A binder at this site faced a mixed chemical problem: arginines and acidic side chains lay close together on a set of strands, beside a loop carrying a tryptophan, so charge and nonpolar shape had to be matched together. The target was a DUF4873 domain-containing protein from Actinomycetes, and the binder was an antibody Fv.

Target sequence: MSDDEEGYTGTAELVFDTETVPVEVELRGFFQPIDGRYHWYGRVAANDQVSALVEAGARAALLRTPTGEARGTLTDPDPWRRYRVDGISTPPFQVG

Starting design: VH: QVQLVQSGAEVKKPGASVKVSCKASGYTFTDHYLHWVRQAPGQGLEWMGYITPGAGKTEYNQKFKDRVTMTRDTSTSTVYMELSSLRSEDTAVYYCARIDKFYGILDYWGQGTLVTVSS VL: DVVMTQSPLSLPVTLGQPASISCRSSQSLLDDFGDNLLHWFQQRPGQSPRRLIYKASNRDSGVPDRFSGSGSGTDFTLKISRVEAEDVGVYYCSQALQLPMTFGGGTKVEIK

In silico complex, binder last:
């Protein structure tokens, strides 16, 4: 089906222990029938503050969108300094 | 309304340096990395590198690493690319271009700056 | 570096006829999300490149329906279903999966 029916693209916040960082994200998700859990993932647009926090040791943050929030794991960035964020179970966005 | 406006054409001799400017408007300057791509006459596109406007970090194509310096001035929303030790094969149109947030596409391009290196 | 190979280099086309441009990468352009980080640009005579297709198959806003992109992995195609006079120019593919960003050599589309 097209594009972003189960996901979210837009503004968000990453809430770390030390600070909250406004970001932009593109998130997707799907229900995995084999493990019975919802899997969600996406990209955090390049953000120098996020880069600095992850380089200093952060591995995870609460990802808050206008319709929900969930804890996500941040992975090493791609060549354009965009971090992968992902999690399992309740996603940080409304699922239709 | 996103605009990238570059400085005017330059004529240089081999061994000189050139510094090209790119002024951004119509968006929040620190939200997008700015890239430089050049195009020799009748040739294709060659990526030179990028600068992060907020932190000033740079990533250069290894081909140019020893001769290129990218800087920015956040107060004027302007990035600069300086290429030193110019050779005749550096004759090209130099473009600044903005990368999109998620996919690595250069979504808005400046008008280009012709740099001619002649002996 | 990821080598991007376009063919043909020159593509003369009769107005109203289809055009097809091939782009091949030296390695897969699929990212961890299953997206092909392959983009197409159009450069009209005397102008800067403009974005046309992103992620292999998604038309940019304002790009006419006659443009379509397809392919996955290493083999990609840009098609123009009915070439119009304003479609004259050079078309480039690019990859954005790895540093350095690299471009195909370009395909010059002209009306014969």
């Amino acid at each position: 089906m097209s594009d972003d029916e189960e996901g979210y693209t837009g503004t968000a916040e990453l809430v770390f222990d030390t600070e909250t960082v406004p970001v932009e994200v593109e998130l997707r998700g799907f229900f995995q029938p084999i493990d019975g859990r919802y899997h969600w993932y996406g990209r955090v647009a390049a953000n120098d503050q996020v880069s600095a926090l992850v380089e200093a040791g952060a591995r995870a943050a609460l990802l808050r969108t206008p319709t929900g929030e969930a804890r996500g794991t941040l992975t090493d960035p791609d060549p354009w300094r965009r971090y992968r964020v992902d999690g399992i179970s309740t996603p940080p966005f409304q699922v239709g | 309304q996103v605009q990238l406006v570059q400085s005017g054409a330059e004529v240089k001799k081999p061994g000189a340096s050139v510094k090209v400017s790119c002024k951004a408007s119509g968006y929040t300057f620190t939200d997008h990395y700015l890239h430089w791509v050049r195009q020799a006459p009748g040739q294709g596109l060659e990526w030179m590198g990028y600068i992060t406007p907020g932190a000033g970090k740079t990533e250069y194509n290894q081909k140019f690493k020893d001769r290129v310096t990218m800087t920015r001035d956040t107060s004027t929303s302007t990035v600069y690319m300086e290429l030193s030790s110019l050779r005749s094969e550096d004759t090209a149109v130099y473009y600044c271009a903005r990368i999109d947030k998620f996919y690595g596409i250069l979504d808005y391009w400046g008008q280009g700056t012709l740099v001619t290196v002649s002996s | 570096d990821v080598v991007m190979t376009q063919s043909p280099l020159s593509l003369p086309v009769t107005l109203g006829q289809p055009a097809s441009i091939s782009c091949r990468s030296s390695q897969s352009l699929l990212d961890d999300f299953g997206d092909n980080l392959l983009h197409w640009f159009q450069q009209r005579p005397g102008q800067s490149p403009r974005r046309l297709i992103y992620k292999a198959s998604n038309r940019d806003s304002g790009v006419p329906d006659r443009f379509s992109g397809s392919g996955s992995g290493t083999d990609f195609t840009l098609k123009i279903s009915r070439v119009e006079a304003e479609d004259v120019g050079v078309y480039y593919c690019s990859q954005a999966l790895q540093l350095p960003m690299t471009f195909g050599g370009g395909t010059k589309v002209e009306i014969k």

Every structure and binding effect described here was computed, and none was measured. Numbering ran sequentially along each chain rather than following an antibody scheme. Residues labelled heavy or light belong to the antibody, and all others to the target. Each design was compared with the reference, the best design up to that point.

## Design 1: light A96I

Light Ala96, in CDR-L3, rested against target Trp80 and hydrogen-bonded to it through its own backbone. For binding to the target, A96I was predicted to be severely detrimental. No reliable complex emerged, perhaps because a branched side chain could not fit so near the tryptophan.

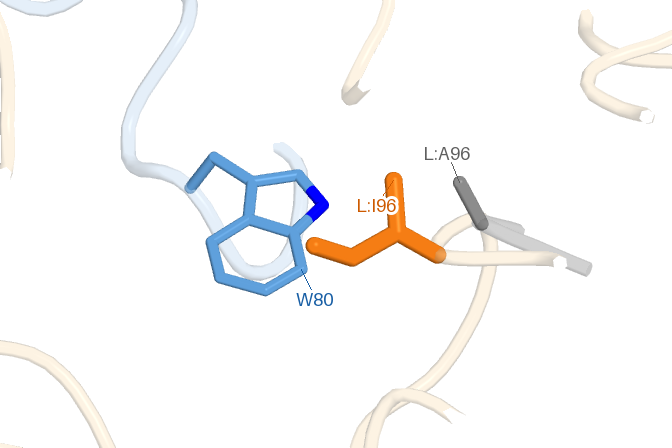
Light A96I is shown with target Trp80, with the old side chain gray, the new one orange and target residues blue. Throughout, dashed lines are the polar contacts of just the one model drawn; the discussion ignores those that don't recur across predictions.

## Design 2: heavy Y50W and A55H

In CDR-H2, heavy Tyr50 lay against Trp80 and hydrogen-bonded to Arg81 and the Pro79 backbone, while heavy Ala55 touched Asp48 and bonded to it through the backbone. Predicted binding by the Y50W/A55H variant trailed that of the reference by far. Its placement was uncertain, and either enlargement could have crowded the interface.

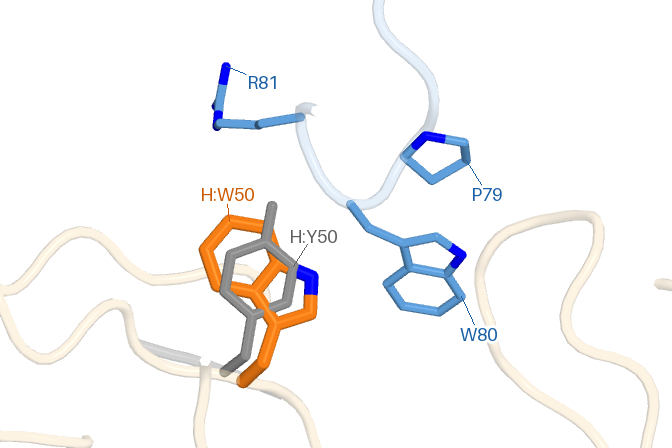
Heavy Y50W is shown with target Pro79, Trp80 and Arg81.

## Design 3: heavy G104L

Heavy Gly104, in CDR-H3, only grazed Trp80 and Arg82. G104L appeared beneficial to predicted binding and became part of the reference. Leucine nestled against both residues, probably filling space that glycine had left empty. Elsewhere, light Asp32 gained salt bridges to Arg43 and Arg84, while heavy Ile99 and light Ala96 stopped pressing against Trp80.

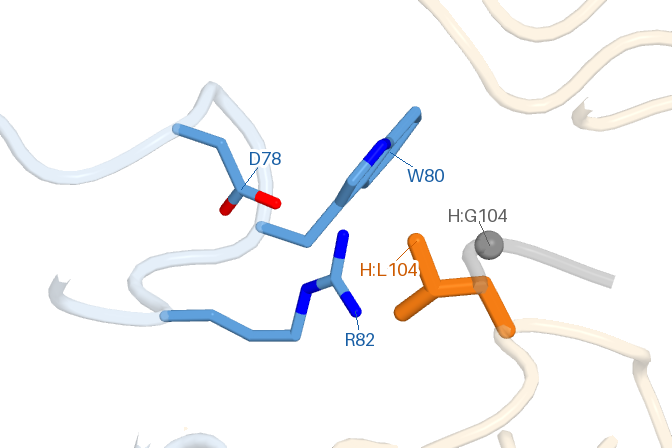
Heavy G104L is shown with target Asp78, Trp80 and Arg82.

## Design 4: heavy L104F

Heavy Leu104 sat against Trp80 and Arg82. For the L104F variant, the interface was predicted to bind far worse, and no dependable arrangement was found. A rigid, flat ring may have suited this space less well than leucine's branched chain.

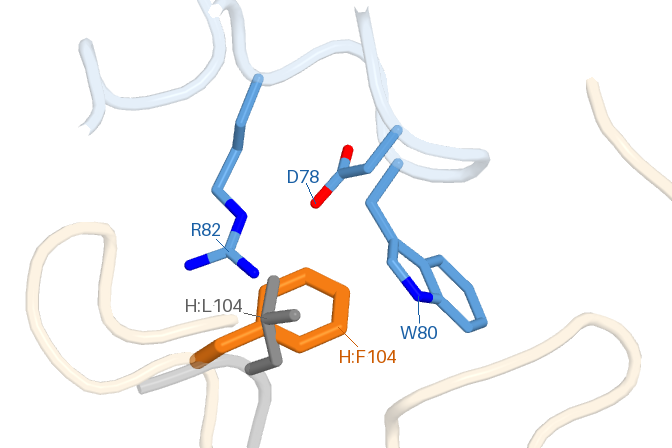
Heavy L104F is shown with target Asp78, Trp80 and Arg82.

## Design 5: light D31K and F33L

In CDR-L1, light Asp31 brushed Arg82, and light Phe33 covered Tyr41, Gly42 and Arg43. Together, D31K and F33L were predicted to be strongly detrimental to binding. The leucine met Glu26 and Tyr41, and the lysine came near Arg43, suggesting repulsion that a new salt bridge from heavy Glu59 to Arg81 did not offset.

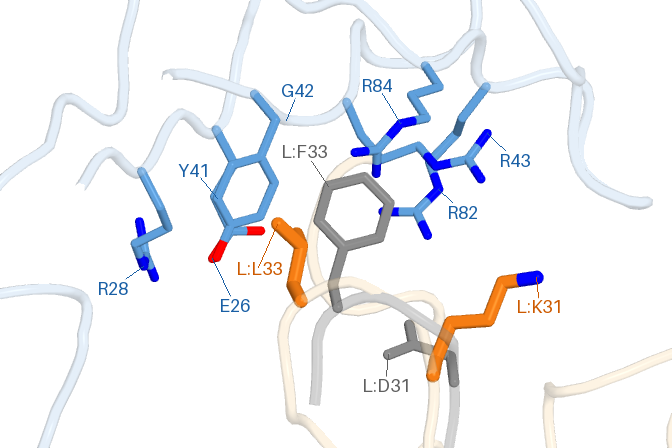
Light F33L and D31K are shown with target residues including Tyr41, Arg43 and Arg82.

## Design 6: light F33L

F33L alone replaced the ring lying over Tyr41, Gly42 and Arg43. Predicted binding by this variant resembled that of the reference, which was retained. Leucine kept those contacts, reached Glu26 and made a backbone hydrogen bond to Arg28. The ring thus seemed dispensable, pointing to D31K, alone or in combination, as the previous design's liability.

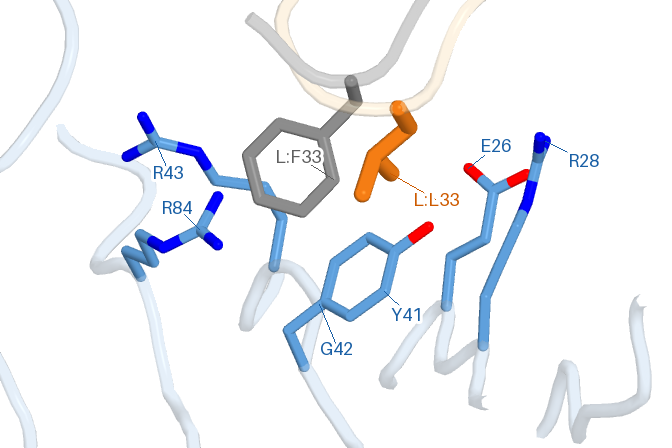
Light F33L is shown with target residues including Glu26, Arg28, Tyr41 and Arg43.

## Design 7: heavy Y50D and light L97I

Heavy Tyr50 touched Trp80 and bonded to the Pro79 backbone, whereas light Leu97, in CDR-L3, skimmed both residues. Y50D with L97I appeared highly detrimental to predicted binding. Isoleucine remained peripheral, and aspartate traded the tyrosine's contacts for a salt bridge to Arg81. That trade was the likelier cause, although it was not isolated.

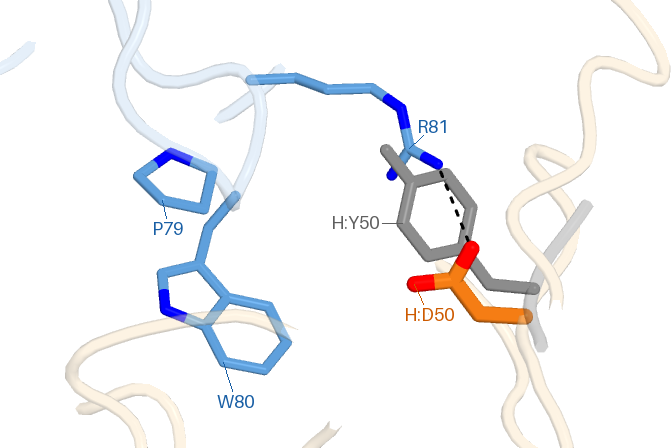
Heavy Y50D is shown with target Pro79, Trp80 and Arg81.

## Design 8: light K55S

Light Lys55, in CDR-L2, formed a salt bridge with Glu26. For the K55S variant, the interface was computed to bind worse. Serine made no lasting target contact, presumably lacking both the reach and the charge to engage the glutamate.

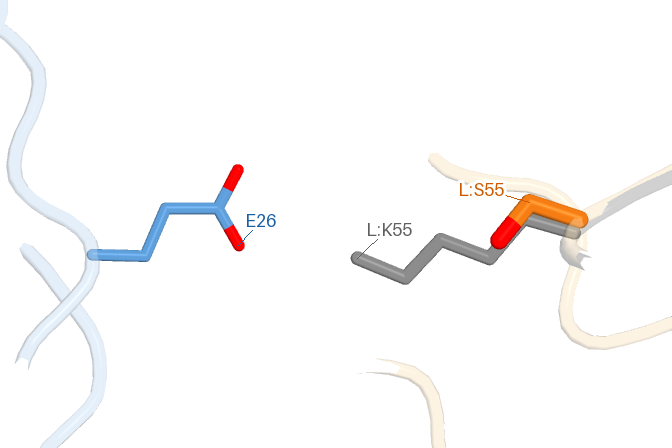
Light K55S is shown with target Glu26.

## Design 9: heavy Y33N and light L99A

Heavy Tyr33, in CDR-H1, touched Ala46 and Arg81 and hydrogen-bonded to Asp48. Light Leu99, in CDR-L3, leaned on Pro79 and Trp80. For binding, Y33N with L99A was predicted to be beneficial, and both were carried forward.

Asparagine bonded to the Trp80 backbone, alanine still touched Trp80, and heavy Thr52 took up a bond to Asp48, though light Lys55 lost its salt bridge. Smaller side chains may have let the tryptophan loop settle better, but neither substitution could be credited alone.

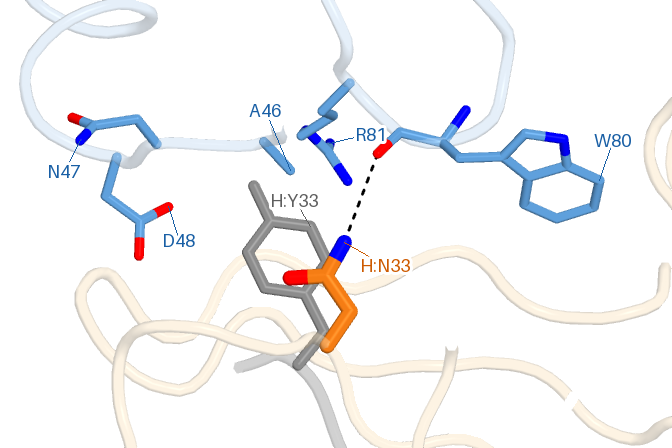
Heavy Y33N is shown with target residues including Ala46, Asp48, Trp80 and Arg81.

## Design 10: heavy G54V and L104W

The backbone of heavy Gly54, in CDR-H2, bonded to Asp48, and heavy Leu104 contacted Trp80 and Arg82. Modelled binding by the G54V/L104W variant trailed that of the reference. Both positions kept their partners, but heavy Phe102 shifted toward Thr9 and Gly10, losing Glu26, Ala45 and its backbone bond to Arg82. Added bulk may have displaced CDR-H3. Since tryptophan still allowed a complex, size alone seemed not to explain the earlier phenylalanine result.

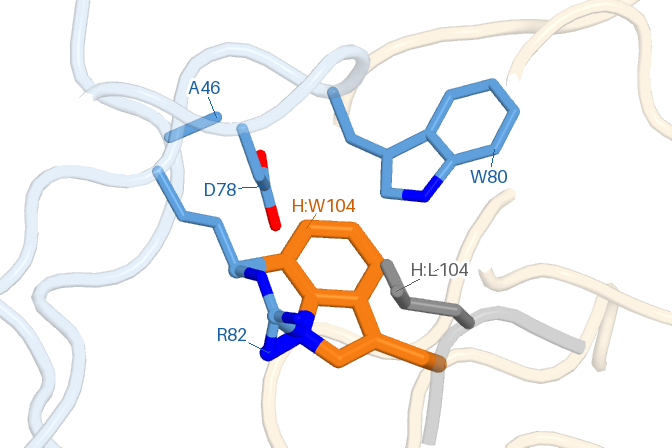
Heavy L104W is shown with target Ala46, Asp78, Trp80 and Arg82.

## Design 11: heavy A55S

Heavy Ala55 lay against Asp48 and bonded to it through the backbone. A55S appeared detrimental to predicted binding. Serine added a hydrogen bond to Asp48, but heavy Thr52 and Gly54 lost theirs, while heavy Thr52 and Thr58 gained bonds to Arg81. The hydroxyl may have upset an already favorable network around the aspartate.

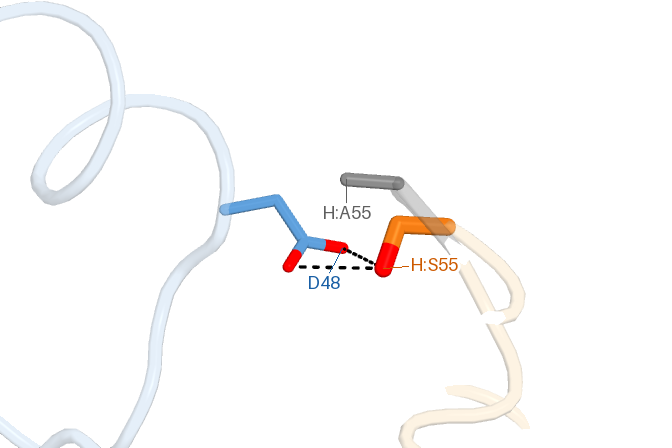
Heavy A55S is shown with target Asp48.

## Design 12: light L97A

Light Leu97 made only glancing contact with Pro79 and Trp80. For the L97A variant, the interface was predicted to bind about as well, and the reference stood. Alanine still grazed Pro79, and light Ala96 regained its snug contact with Trp80. The leucine apparently contributed little.

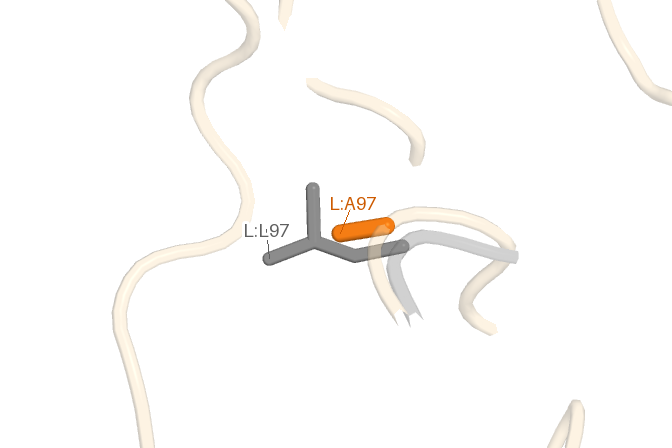
Light L97A is shown with no target residue near enough to draw.

## Design 13: light G34V and N58Y

Neither light Gly34, in CDR-L1, nor light Asn58, in CDR-L2, touched the target consistently. For binding, G34V with N58Y was predicted to be neutral, and the pair was not kept. The larger side chains also found no steady partner, which probably explained the result.

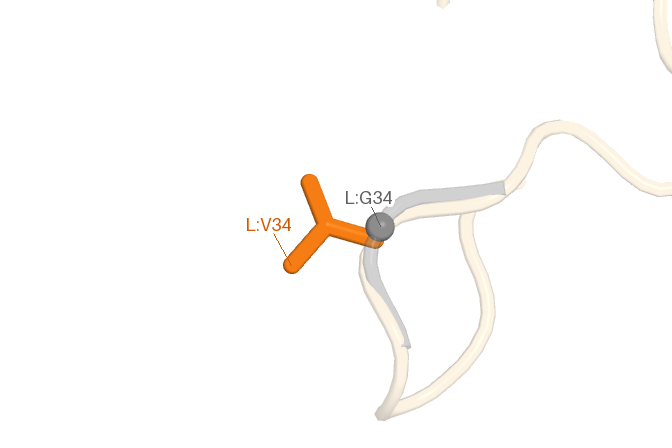
Light G34V is shown with no target residue near enough to draw.

## Design 14: heavy Y50H

Heavy Tyr50 rested against Trp80 and hydrogen-bonded to Arg81 and the Pro79 backbone. Predicted binding by the Y50H variant fell short of the reference. Histidine kept the tryptophan contact but neither hydrogen bond, suggesting that a ring was insufficient without the reach of tyrosine's hydroxyl.

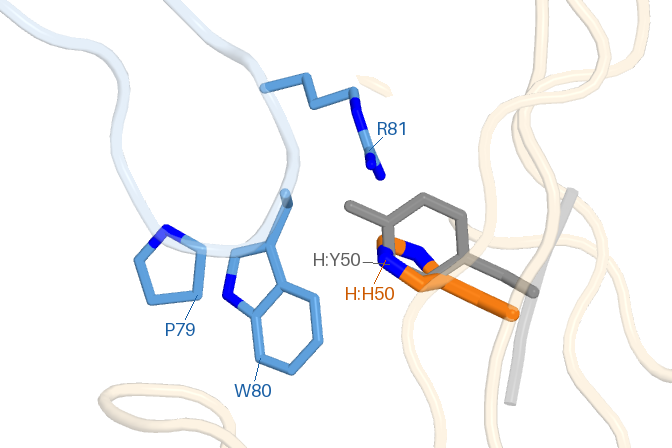
Heavy Y50H is shown with target Pro79, Trp80 and Arg81.

## Design 15: heavy N33P

Heavy Asn33 hydrogen-bonded to the Trp80 backbone. N33P appeared inconsequential for predicted binding, so asparagine stayed. Proline gave up the bond and touched Ala46, while heavy Phe102 reached Thr9. Compactness may have mattered more here than that particular bond.

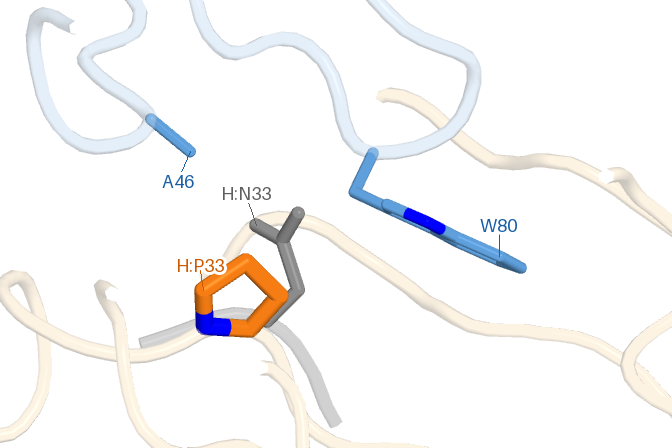
Heavy N33P is shown with target Ala46 and Trp80.

## Design 16: heavy L104K and light A99L

Heavy Leu104 contacted Trp80 and Arg82, and light Ala99 also touched Trp80. For the L104K/A99L variant, the interface was predicted to bind far worse, and the complex could not be placed reliably. Leucine at light position 99 had been compatible with earlier complexes, so a positive charge beside Arg82 was the stronger suspect, though it was not tested alone.

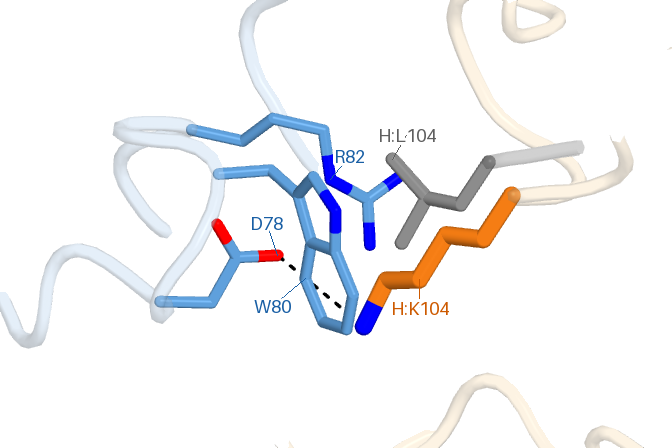
Heavy L104K is shown with target Asp78, Trp80 and Arg82.

## Design 17: heavy K57Y

Heavy Lys57, in CDR-H2, lay along Arg81. For binding to the target, K57Y was predicted to be beneficial, and it was kept. Tyrosine held the same contact, plausibly offering the arginine an aromatic face in place of another positive charge. Heavy Lys101 also gained a backbone bond to Arg82, and heavy Phe102 reached Thr9.

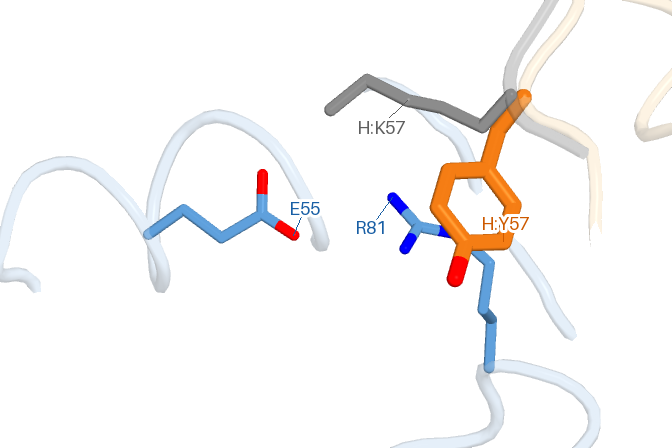
Heavy K57Y is shown with target Glu55 and Arg81.

## What the predictions favored

Design 17 was the best overall, combining heavy Y33N, K57Y and G104L with light L99A. It had a confidently modelled interface and was predicted to bind far better than the starting design.

Final design: VH: QVQLVQSGAEVKKPGASVKVSCKASGYTFTDHNLHWVRQAPGQGLEWMGYITPGAGYTEYNQKFKDRVTMTRDTSTSTVYMELSSLRSEDTAVYYCARIDKFYLILDYWGQGTLVTVSS VL: DVVMTQSPLSLPVTLGQPASISCRSSQSLLDDFGDNLLHWFQQRPGQSPRRLIYKASNRDSGVPDRFSGSGSGTDFTLKISRVEAEDVGVYYCSQALQAPMTFGGGTKVEIK

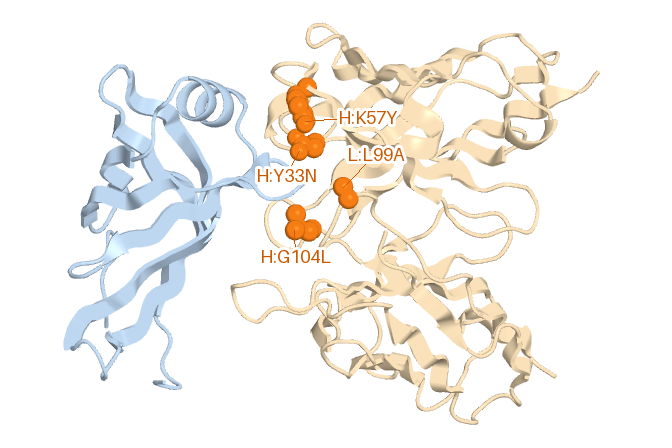
The whole final complex is shown with the target pale blue, the binder pale orange and side chains differing from the start as orange spheres.

The predictions favored a close-fitting enclosure for Trp80, lined by heavy His35, Trp47, Tyr50 and Leu104 and light Ala99 and Met101. Leucine did best among the residues tried at heavy 104, as did tyrosine at heavy 50, where it also bonded to the Pro79 backbone. Small side chains suited light 96 and, apparently, heavy 33.

Around that core, the models favored tyrosine at heavy 57 against Arg81, and heavy Thr52, Gly54 and Ala55 around Asp48. Heavy Phe102 covered the strand from Glu24 to Glu26, and light 33 accepted phenylalanine or leucine over Tyr41. Opposite charges paired light Asp32 with Arg43 and Arg84, light Asp35 with Arg28, and heavy Lys101 with Glu24. Lysine also outperformed serine at light 55, although its salt bridge did not persist.

The predictions argued against extra bulk at light 96, aromatic rings at heavy 104, new positive charges near the target's arginines, and new polar bonds bought at the expense of existing ones.